Researcher: The target is thiamine diphosphokinase from Fusobacteriaceae, possibly one domain of it: MRVAYVFFNGEFLGSKEYYLNLMKKDKGDIYCADGGANLLEKLEIIPMEIWGDFDSVPENILEKYEKLGVIIKRFPKDKDFTDGELILKYISEKKYDKIIVIGGLGGRKDHELTNLNLMFKFKNLSFVTETEDIFAIENYREFVGEKGKTISFVPFSEKIENLTLKGFKYPLTNYTLHQGESICMSNVAQNDICIVSFDKGKLVGIVIK

The starting design is a 78-residue minibinder: MSREAVREEMYEVIRRAAALGLLVMFEREEGEIVLDLPDGEERAAPMPDGDEDELEEIGEQYEELEAALEELEEEARR

Folding the sequences together gives this model.
Amino acid sequence: MRVAYVFFNGEFLGSKEYYLNLMKKDKGDIYCADGGANLLEKLEIIPMEIWGDFDSVPENILEKYEKLGVIIKRFPKDKDFTDGELILKYISEKKYDKIIVIGGLGGRKDHELTNLNLMFKFKNLSFVTETEDIFAIENYREFVGEKGKTISFVPFSEKIENLTLKGFKYPLTNYTLHQGESICMSNVAQNDICIVSFDKGKLVGIVIK
Amino acid sequence: MSREAVREEMYEVIRRAAALGLLVMFEREEGEIVLDLPDGEERAAPMPDGDEDELEEIGEQYEELEAALEELEEEARR
Repeated sequence: MRVAYVFFNGEFLGSKEYYLNLMKKDKGDIYCADGGANLLEKLEIIPMEIWGDFDSVPENILEKYEKLGVIIKRFPKDKDFTDGELILKYISEKKYDKIIVIGGLGGRKDHELTNLNLMFKFKNLSFVTETEDIFAIENYREFVGEKGKTISFVPFSEKIENLTLKGFKYPLTNYTLHQGESICMSNVAQNDICIVSFDKGKLVGIVIK
Repeated sequence: MSREAVREEMYEVIRRAAALGLLVMFEREEGEIVLDLPDGEERAAPMPDGDEDELEEIGEQYEELEAALEELEEEARR
């Protein structure tokens, strides 16, 4: 399994210990988008690569990275794409099984909402905080070992066709979920194995840890 | 051993550790590269920015890190 961790310039939404333990347990390549370097400095972790225009990165951090052999890639400033989008485009070509964004949530909601929509542009992209795992569901997903946890399903399209939830406290069978409905909020994994499936739509899953 | 040679060893240690999925850290107070090994042991070596008199010892520390990495790489091939 190949994992990429990508640091954006948002908030940790968790402790240093949580993120260090996550990356020690589930090993992966560490990428940094521009000001994500501020989060990595708090963790004292060296990224493999840092990408961006570096407007928000202190020069002494870049100088340290150069002395440590970090690959530094400068993108031209571009009004059409964020630094996060540019690095994700590059990473998506490298065939990772998981791409986990850290620091992509919190703060300004326009940035947060934009980042969440990237899950429907880049496959295998998810967001992790100490309290939440956030991911796109293509049309089928199994939840193993999540018994007792709160799991919410949020439509990111007008509707989700033939949504089926098995093994949850509040099951559904071939239900058409419309955007704005709250019926799938705060469900509970009741079995050791829980299943979500649907035919068409853009669905976001959120596991509360 | 030259400063350039020790620095190149440092780059290889960092690259090989990252390829194994190990966290590579830089401790600001000590000015050291730190590897978090799977057995829970941390191994460290300073940057080769100091006096020329220190370069031979620093180089030996990177050679020790390389030896630890070699063992892990052999285990990964099994």

Where do they meet?

Modeller: Every structure and outcome here is a computational prediction, not a measurement. Binder Val24 and Phe26 form backbone hydrogen bonds with target Ile46 and Glu44. Several hydrophobic binder side chains surround target Leu68, while binder Leu23 rests against target Lys24 and Ile45. Each candidate makes replacements in the incumbent, the best binder so far.

Researcher: What comes of methionine 47 to glycine? That loop residue lies against target Lys67 and Leu68.

Modeller: The replacement is predicted to be damaging. No reliable binding arrangement emerges, perhaps because glycine removes the packing and loosens the loop.

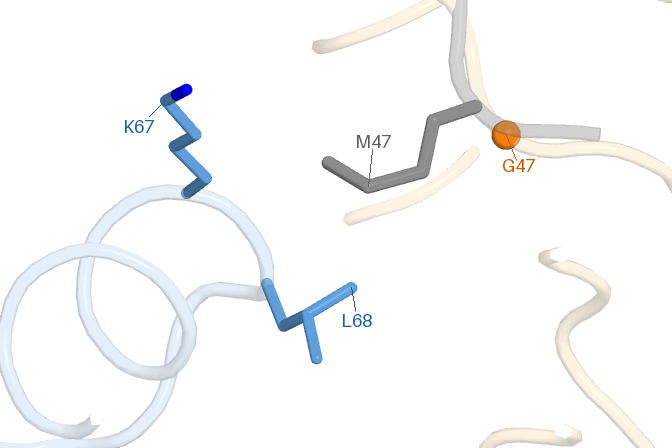
Methionine 47 to glycine, with the old side chain gray, the new residue orange, and target Lys67 and Leu68 blue. Only one of the repeated predictions is pictured each time, with dashes for its possible hydrogen bonds; a bond that most other predictions lack is treated as absent in the text.

Researcher: And isoleucine 14 to leucine with leucine 23 to alanine? The first touches target Leu68, the second target Lys24 and Ile45.

Modeller: The predicted effect is negative, and the binder's placement becomes uncertain. Alanine offers less hydrophobic surface, but either replacement could be responsible.

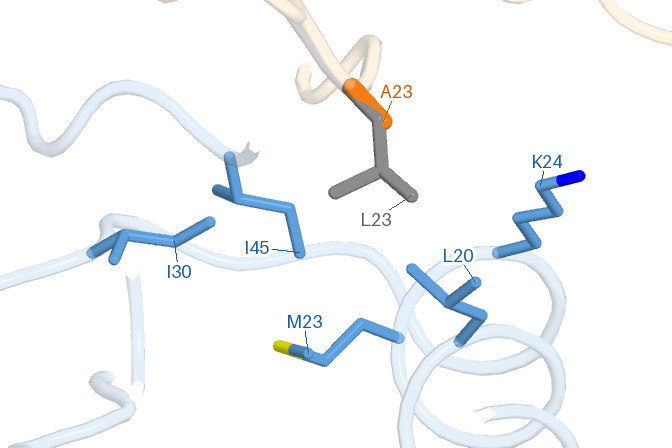
Leucine 23 to alanine, overlaid on the incumbent's pose near target Met23, Lys24 and Ile45.

Researcher: What about leucine 23 to phenylalanine with isoleucine 33 to methionine? Ile33, on the binder's second strand, contacts target Leu68.

Modeller: Together they are predicted to weaken binding. There is no dependable complex, so contacts cannot explain why.

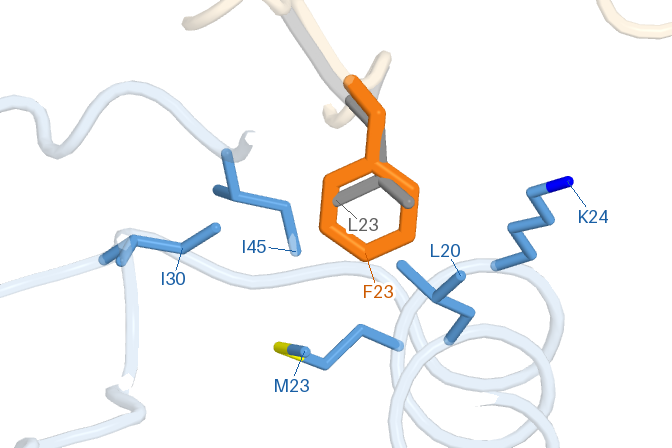
Leucine 23 to phenylalanine, overlaid on the incumbent's pose near target Met23, Lys24 and Ile45.

Researcher: Take leucine 22 to glutamine with isoleucine 33 to tryptophan. The old residues meet target Lys27 and Leu68, respectively.

Modeller: This is predicted to be damaging, so the starting design stays. The docking is unresolved; tryptophan may be too bulky, though its effect is not isolated.

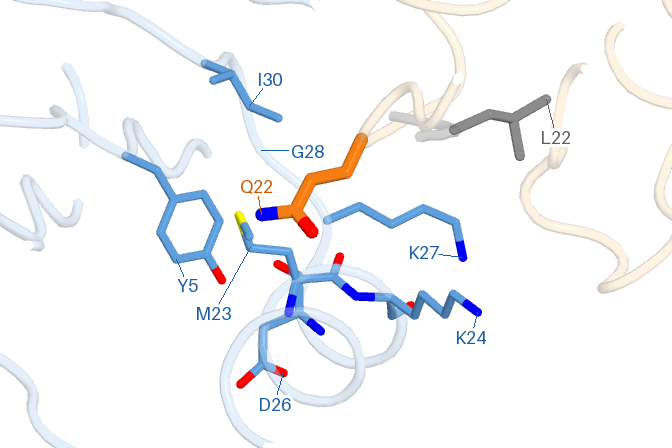
Leucine 22 to glutamine, overlaid on the incumbent's pose near target Lys24, Lys27 and Gly28.

Researcher: How does alanine 18 to glutamine fare? It sits in the binder's first helix, just grazing target Asp29.

Modeller: It is predicted to strengthen binding greatly, and this candidate becomes the incumbent. Gln18 hydrogen-bonds to the backbone of target Ile46 and Pro47 and leans on target Met48. Its amide probably anchors the helix to polar groups that alanine cannot reach. Binder Leu23 also gains contact with target Met23, while binder Val24 stops packing against target Ile46.

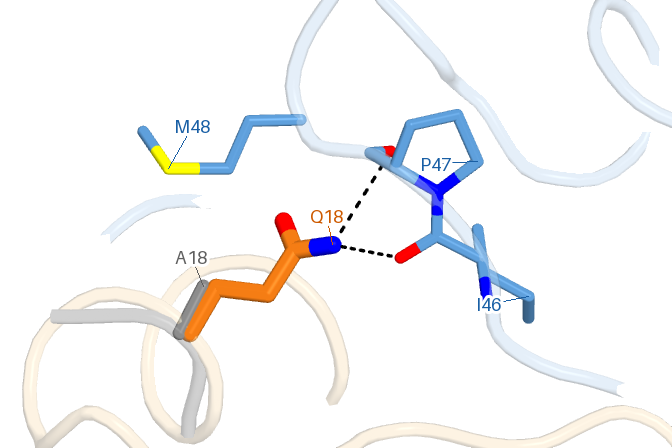
Alanine 18 to glutamine, with target Ile46, Pro47 and Met48.

Researcher: And valine 24 to leucine, in the loop that pairs with the backbone of target Ile46?

Modeller: The predicted effect is negative. Leucine keeps that bond and adds packing against Ile46, but binder Gln18 loses both hydrogen bonds and binder Leu23 leaves target Met23. The new contact seems to displace more valuable ones.

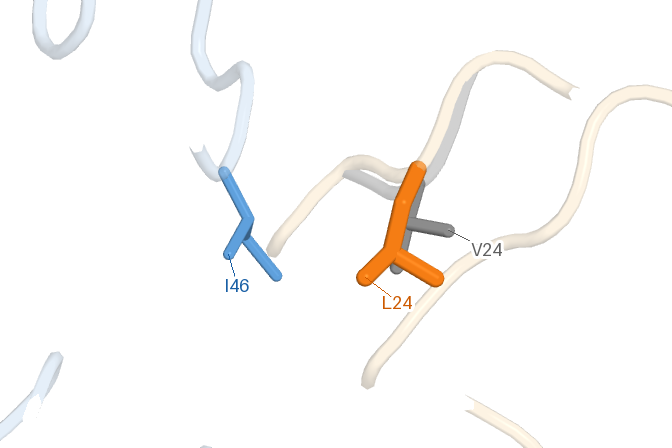
Valine 24 to leucine, beside target Ile46.

Researcher: What about glutamine 18 to leucine? The glutamine bonds to target Ile46 and Pro47 and touches Met48.

Modeller: It is predicted to be severely damaging. Leucine packs against target Ile46 and Met48, but its side chain cannot hydrogen-bond. Gains elsewhere, including a salt bridge from binder Glu42 to target Lys24, do not compensate. This suggests that the amide matters beyond filling space.

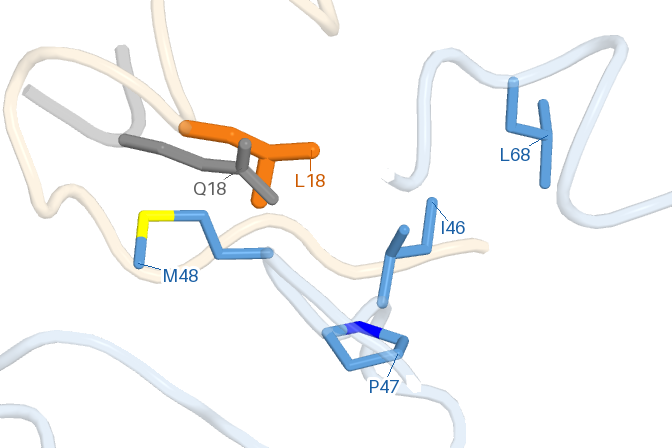
Glutamine 18 to leucine, with target Ile46, Pro47, Met48 and Leu68.

Researcher: What does isoleucine 33 to methionine do alone, at its contact with target Leu68?

Modeller: It is predicted to weaken binding sharply. Methionine finds no stable target contact, binder Gln18 loses its bond to target Ile46, and binder Leu23 parts from target Ile45. Branched isoleucine suits strands and may brace the binding face.

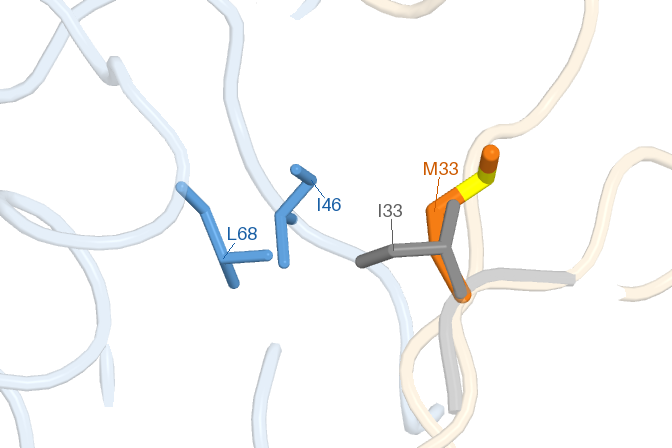
Isoleucine 33 to methionine, with target Ile46 and Leu68.

Researcher: Consider glutamine 18 to phenylalanine with valine 24 to tryptophan. Both old residues hydrogen-bond to target Ile46.

Modeller: The predicted effect is strongly negative, with no trustworthy placement. The amide is gone, and two large aromatic groups may crowd the same patch.

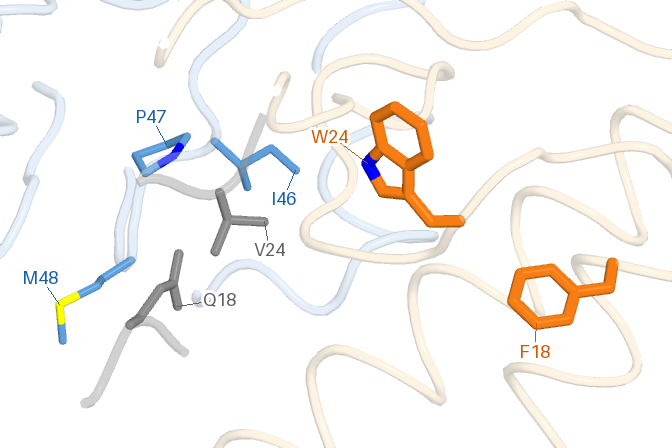
Glutamine 18 to phenylalanine and valine 24 to tryptophan, overlaid on the incumbent's pose near target Ile46, Pro47 and Met48.

Researcher: And isoleucine 14 to alanine with leucine 23 to phenylalanine? The former meets target Leu68, the latter target Met23, Lys24 and Ile45.

Modeller: The pair is predicted to be highly damaging, and the complex is poorly defined. Alanine may leave a gap, or phenylalanine may fit badly; the two cannot be separated.

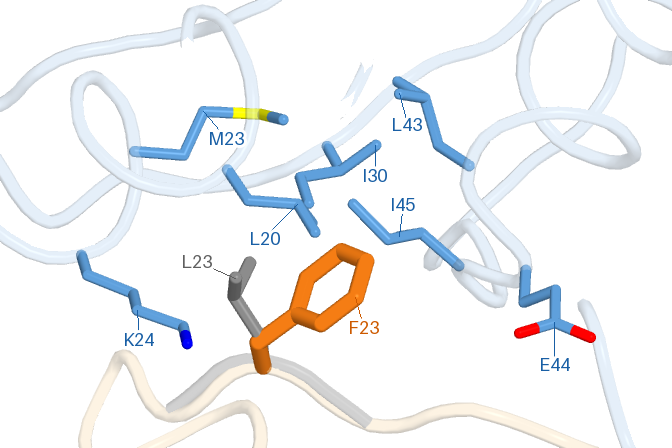
Leucine 23 to phenylalanine, overlaid on the incumbent's pose near target Met23, Lys24, Ile30 and Ile45.

Researcher: What about phenylalanine 26 to alanine? From the binder's first strand, the ring contacts target Ile46, Lys64 and Leu68.

Modeller: That is predicted to weaken binding. The backbone bond to target Glu44 survives, but the ring's packing disappears, which probably accounts for the cost.

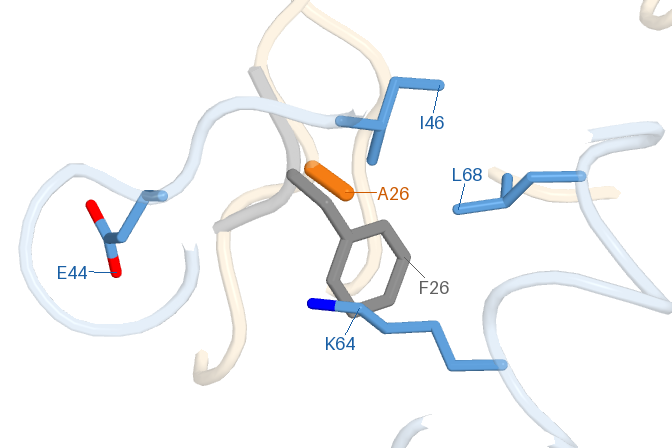
Phenylalanine 26 to alanine, with target Glu44, Ile46, Lys64 and Leu68.

Researcher: Suppose that ring changes by phenylalanine 26 to threonine, alongside glycine 21 to glutamine. The loop glycine only brushes target Lys27 and Gly28.

Modeller: The predicted effect is very negative, and no clear docking emerges. Besides the lost ring, the loop may need a backbone shape that favors glycine.

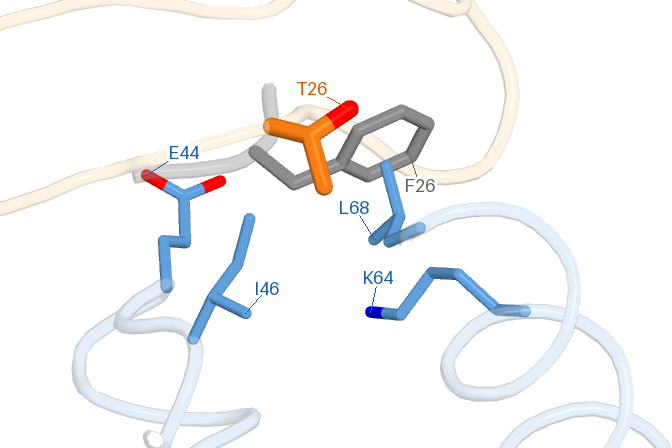
Phenylalanine 26 to threonine, overlaid on the incumbent's pose near target Glu44, Ile46, Lys64 and Leu68.

Researcher: And glycine 21 to tryptophan with tyrosine 11 to glutamine? That helix tyrosine covers target Leu68 and Gly69.

Modeller: These are predicted to weaken binding greatly, leaving the binder without a convincing position. Lost aromatic packing, a strained loop, or both could explain it.

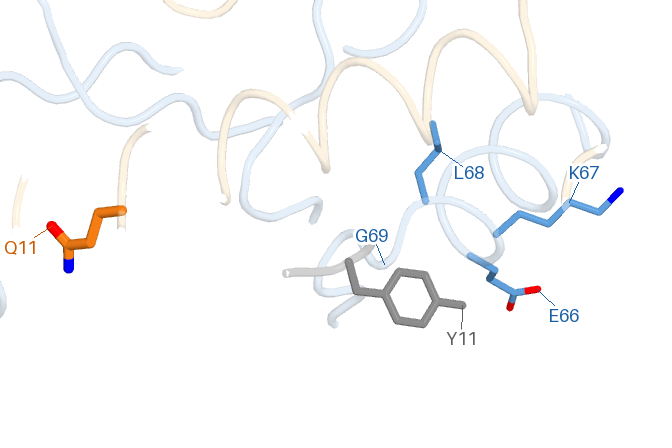
Tyrosine 11 to glutamine, overlaid on the incumbent's pose near target Lys67, Leu68 and Gly69.

Researcher: How about leucine 20 to alanine, where the binder's first helix skims target Lys27?

Modeller: It is predicted to be tolerated, with essentially no change, so the incumbent keeps leucine. Alanine makes the same glancing contact, suggesting that this side chain contributes little.

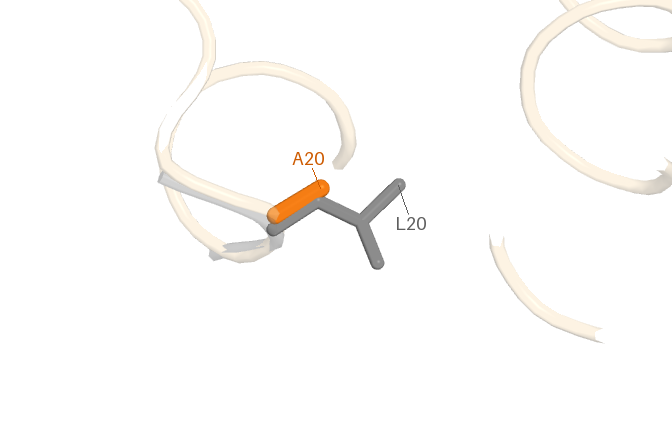
Leucine 20 to alanine in the binder, with no target residue close enough to draw.

Researcher: Take leucine 23 to valine with phenylalanine 26 to arginine. The leucine touches target Met23, Lys24 and Ile45, and the ring touches target Ile46, Lys64 and Leu68.

Modeller: This is predicted to be severely damaging. Both positions keep their partners, but arginine brings a positive charge near target Lys64, a plausible source of repulsion. Binder Ile33 and Met47 also lose contact with target Leu68 and Lys67, respectively. Valine may share the blame.

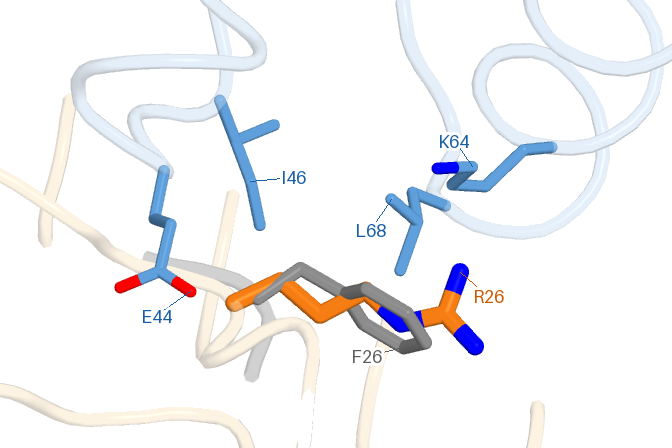
Phenylalanine 26 to arginine, with target Glu44, Ile46, Lys64 and Leu68.

Researcher: What of isoleucine 33 to glutamate, next to target Leu68?

Modeller: The predicted effect is strongly negative. No reliable complex forms, possibly because a charge is costly in these hydrophobic surroundings.

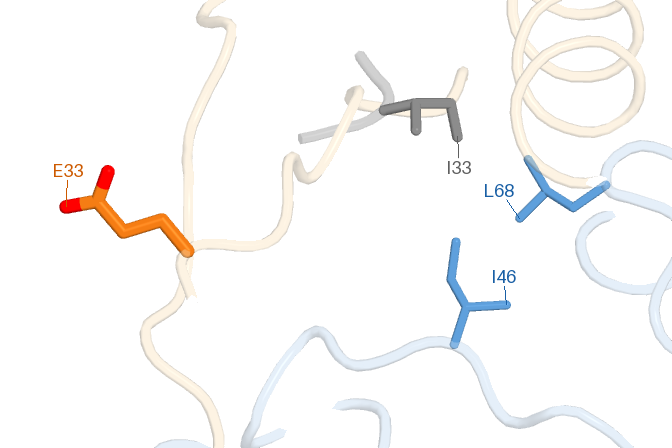
Isoleucine 33 to glutamate, overlaid on the incumbent's pose near target Ile46 and Leu68.

Researcher: And methionine 10 to arginine? It reaches target Leu68 from the first helix.

Modeller: It is predicted to weaken binding substantially. Arginine hydrogen-bonds to the backbone of target Lys67 but gives up the Leu68 packing, apparently a poor trade.

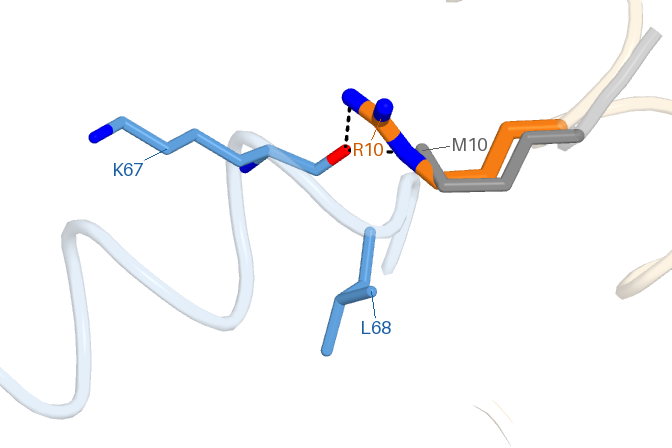
Methionine 10 to arginine, with target Lys67 and Leu68.

Researcher: What about valine 24 to methionine with arginine 28 to glutamate? The valine pairs with target Ile46, and the loop arginine makes a salt bridge to target Glu41 and a hydrogen bond to its backbone.

Modeller: The pair is predicted to be advantageous, and both are carried forward. Binder Met24 keeps the backbone bond and packs against target Ile46 while, unlike in the leucine candidate, binder Gln18 retains its bonds. Binder Glu28 forms a salt bridge with target Lys64, although it lies near the like-charged target Glu41. Binder Ile33 and Asp36 lose packing against target Leu68 and Lys24, respectively. Methionine's flexibility, the new charge pairing, or both may supply the gain.

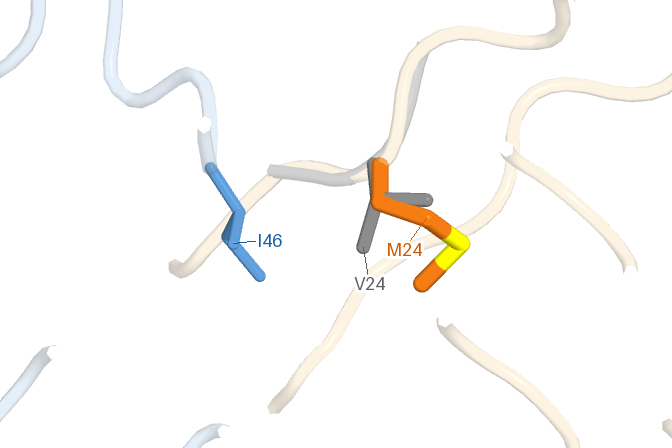
Valine 24 to methionine, beside target Ile46.

Researcher: Which design is best overall?

Modeller: The one combining alanine 18 to glutamine, valine 24 to methionine and arginine 28 to glutamate. Its interface is confidently modelled, and it is predicted to bind far better than the start: MSREAVREEMYEVIRRAQALGLLMMFEEEEGEIVLDLPDGEERAAPMPDGDEDELEEIGEQYEELEAALEELEEEARR

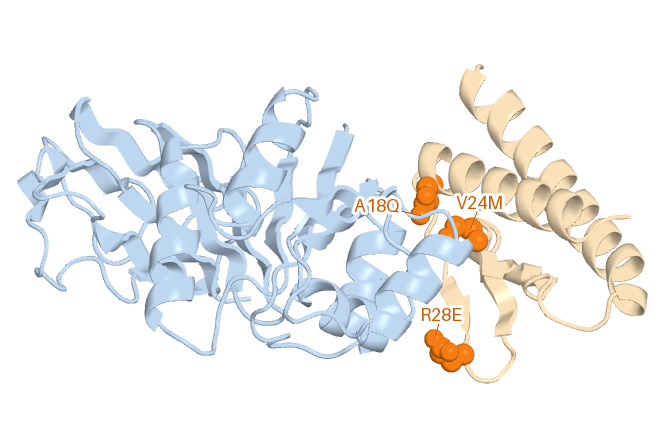
The final complex, with the target pale blue, the binder pale orange, and side chains differing from the start as orange spheres.

Researcher: What does this target want from a binder?

Modeller: The predictions favor glutamine at binder position 18, bonding to the backbone of target Ile46 and Pro47, alongside backbone pairing from binder positions 24 and 26. They favor hydrophobic cover over target Leu68 from binder Met10, Tyr11, Ile14, Phe26 and Met47, with binder Leu23 against target Met23 and Ile45. Binder Met24 and Glu28 are favored as a pair, and the evidence for positions 11, 14 and 23 also comes only from combined replacements. Isoleucine remains preferred at binder position 33, perhaps as structural support, since its direct contact is absent from the best design.

They argue against charges at binder positions 10 and 33, and probably 26, against stripping the side chains at 26 or 47, and against extra packing that costs Gln18 its hydrogen bonds.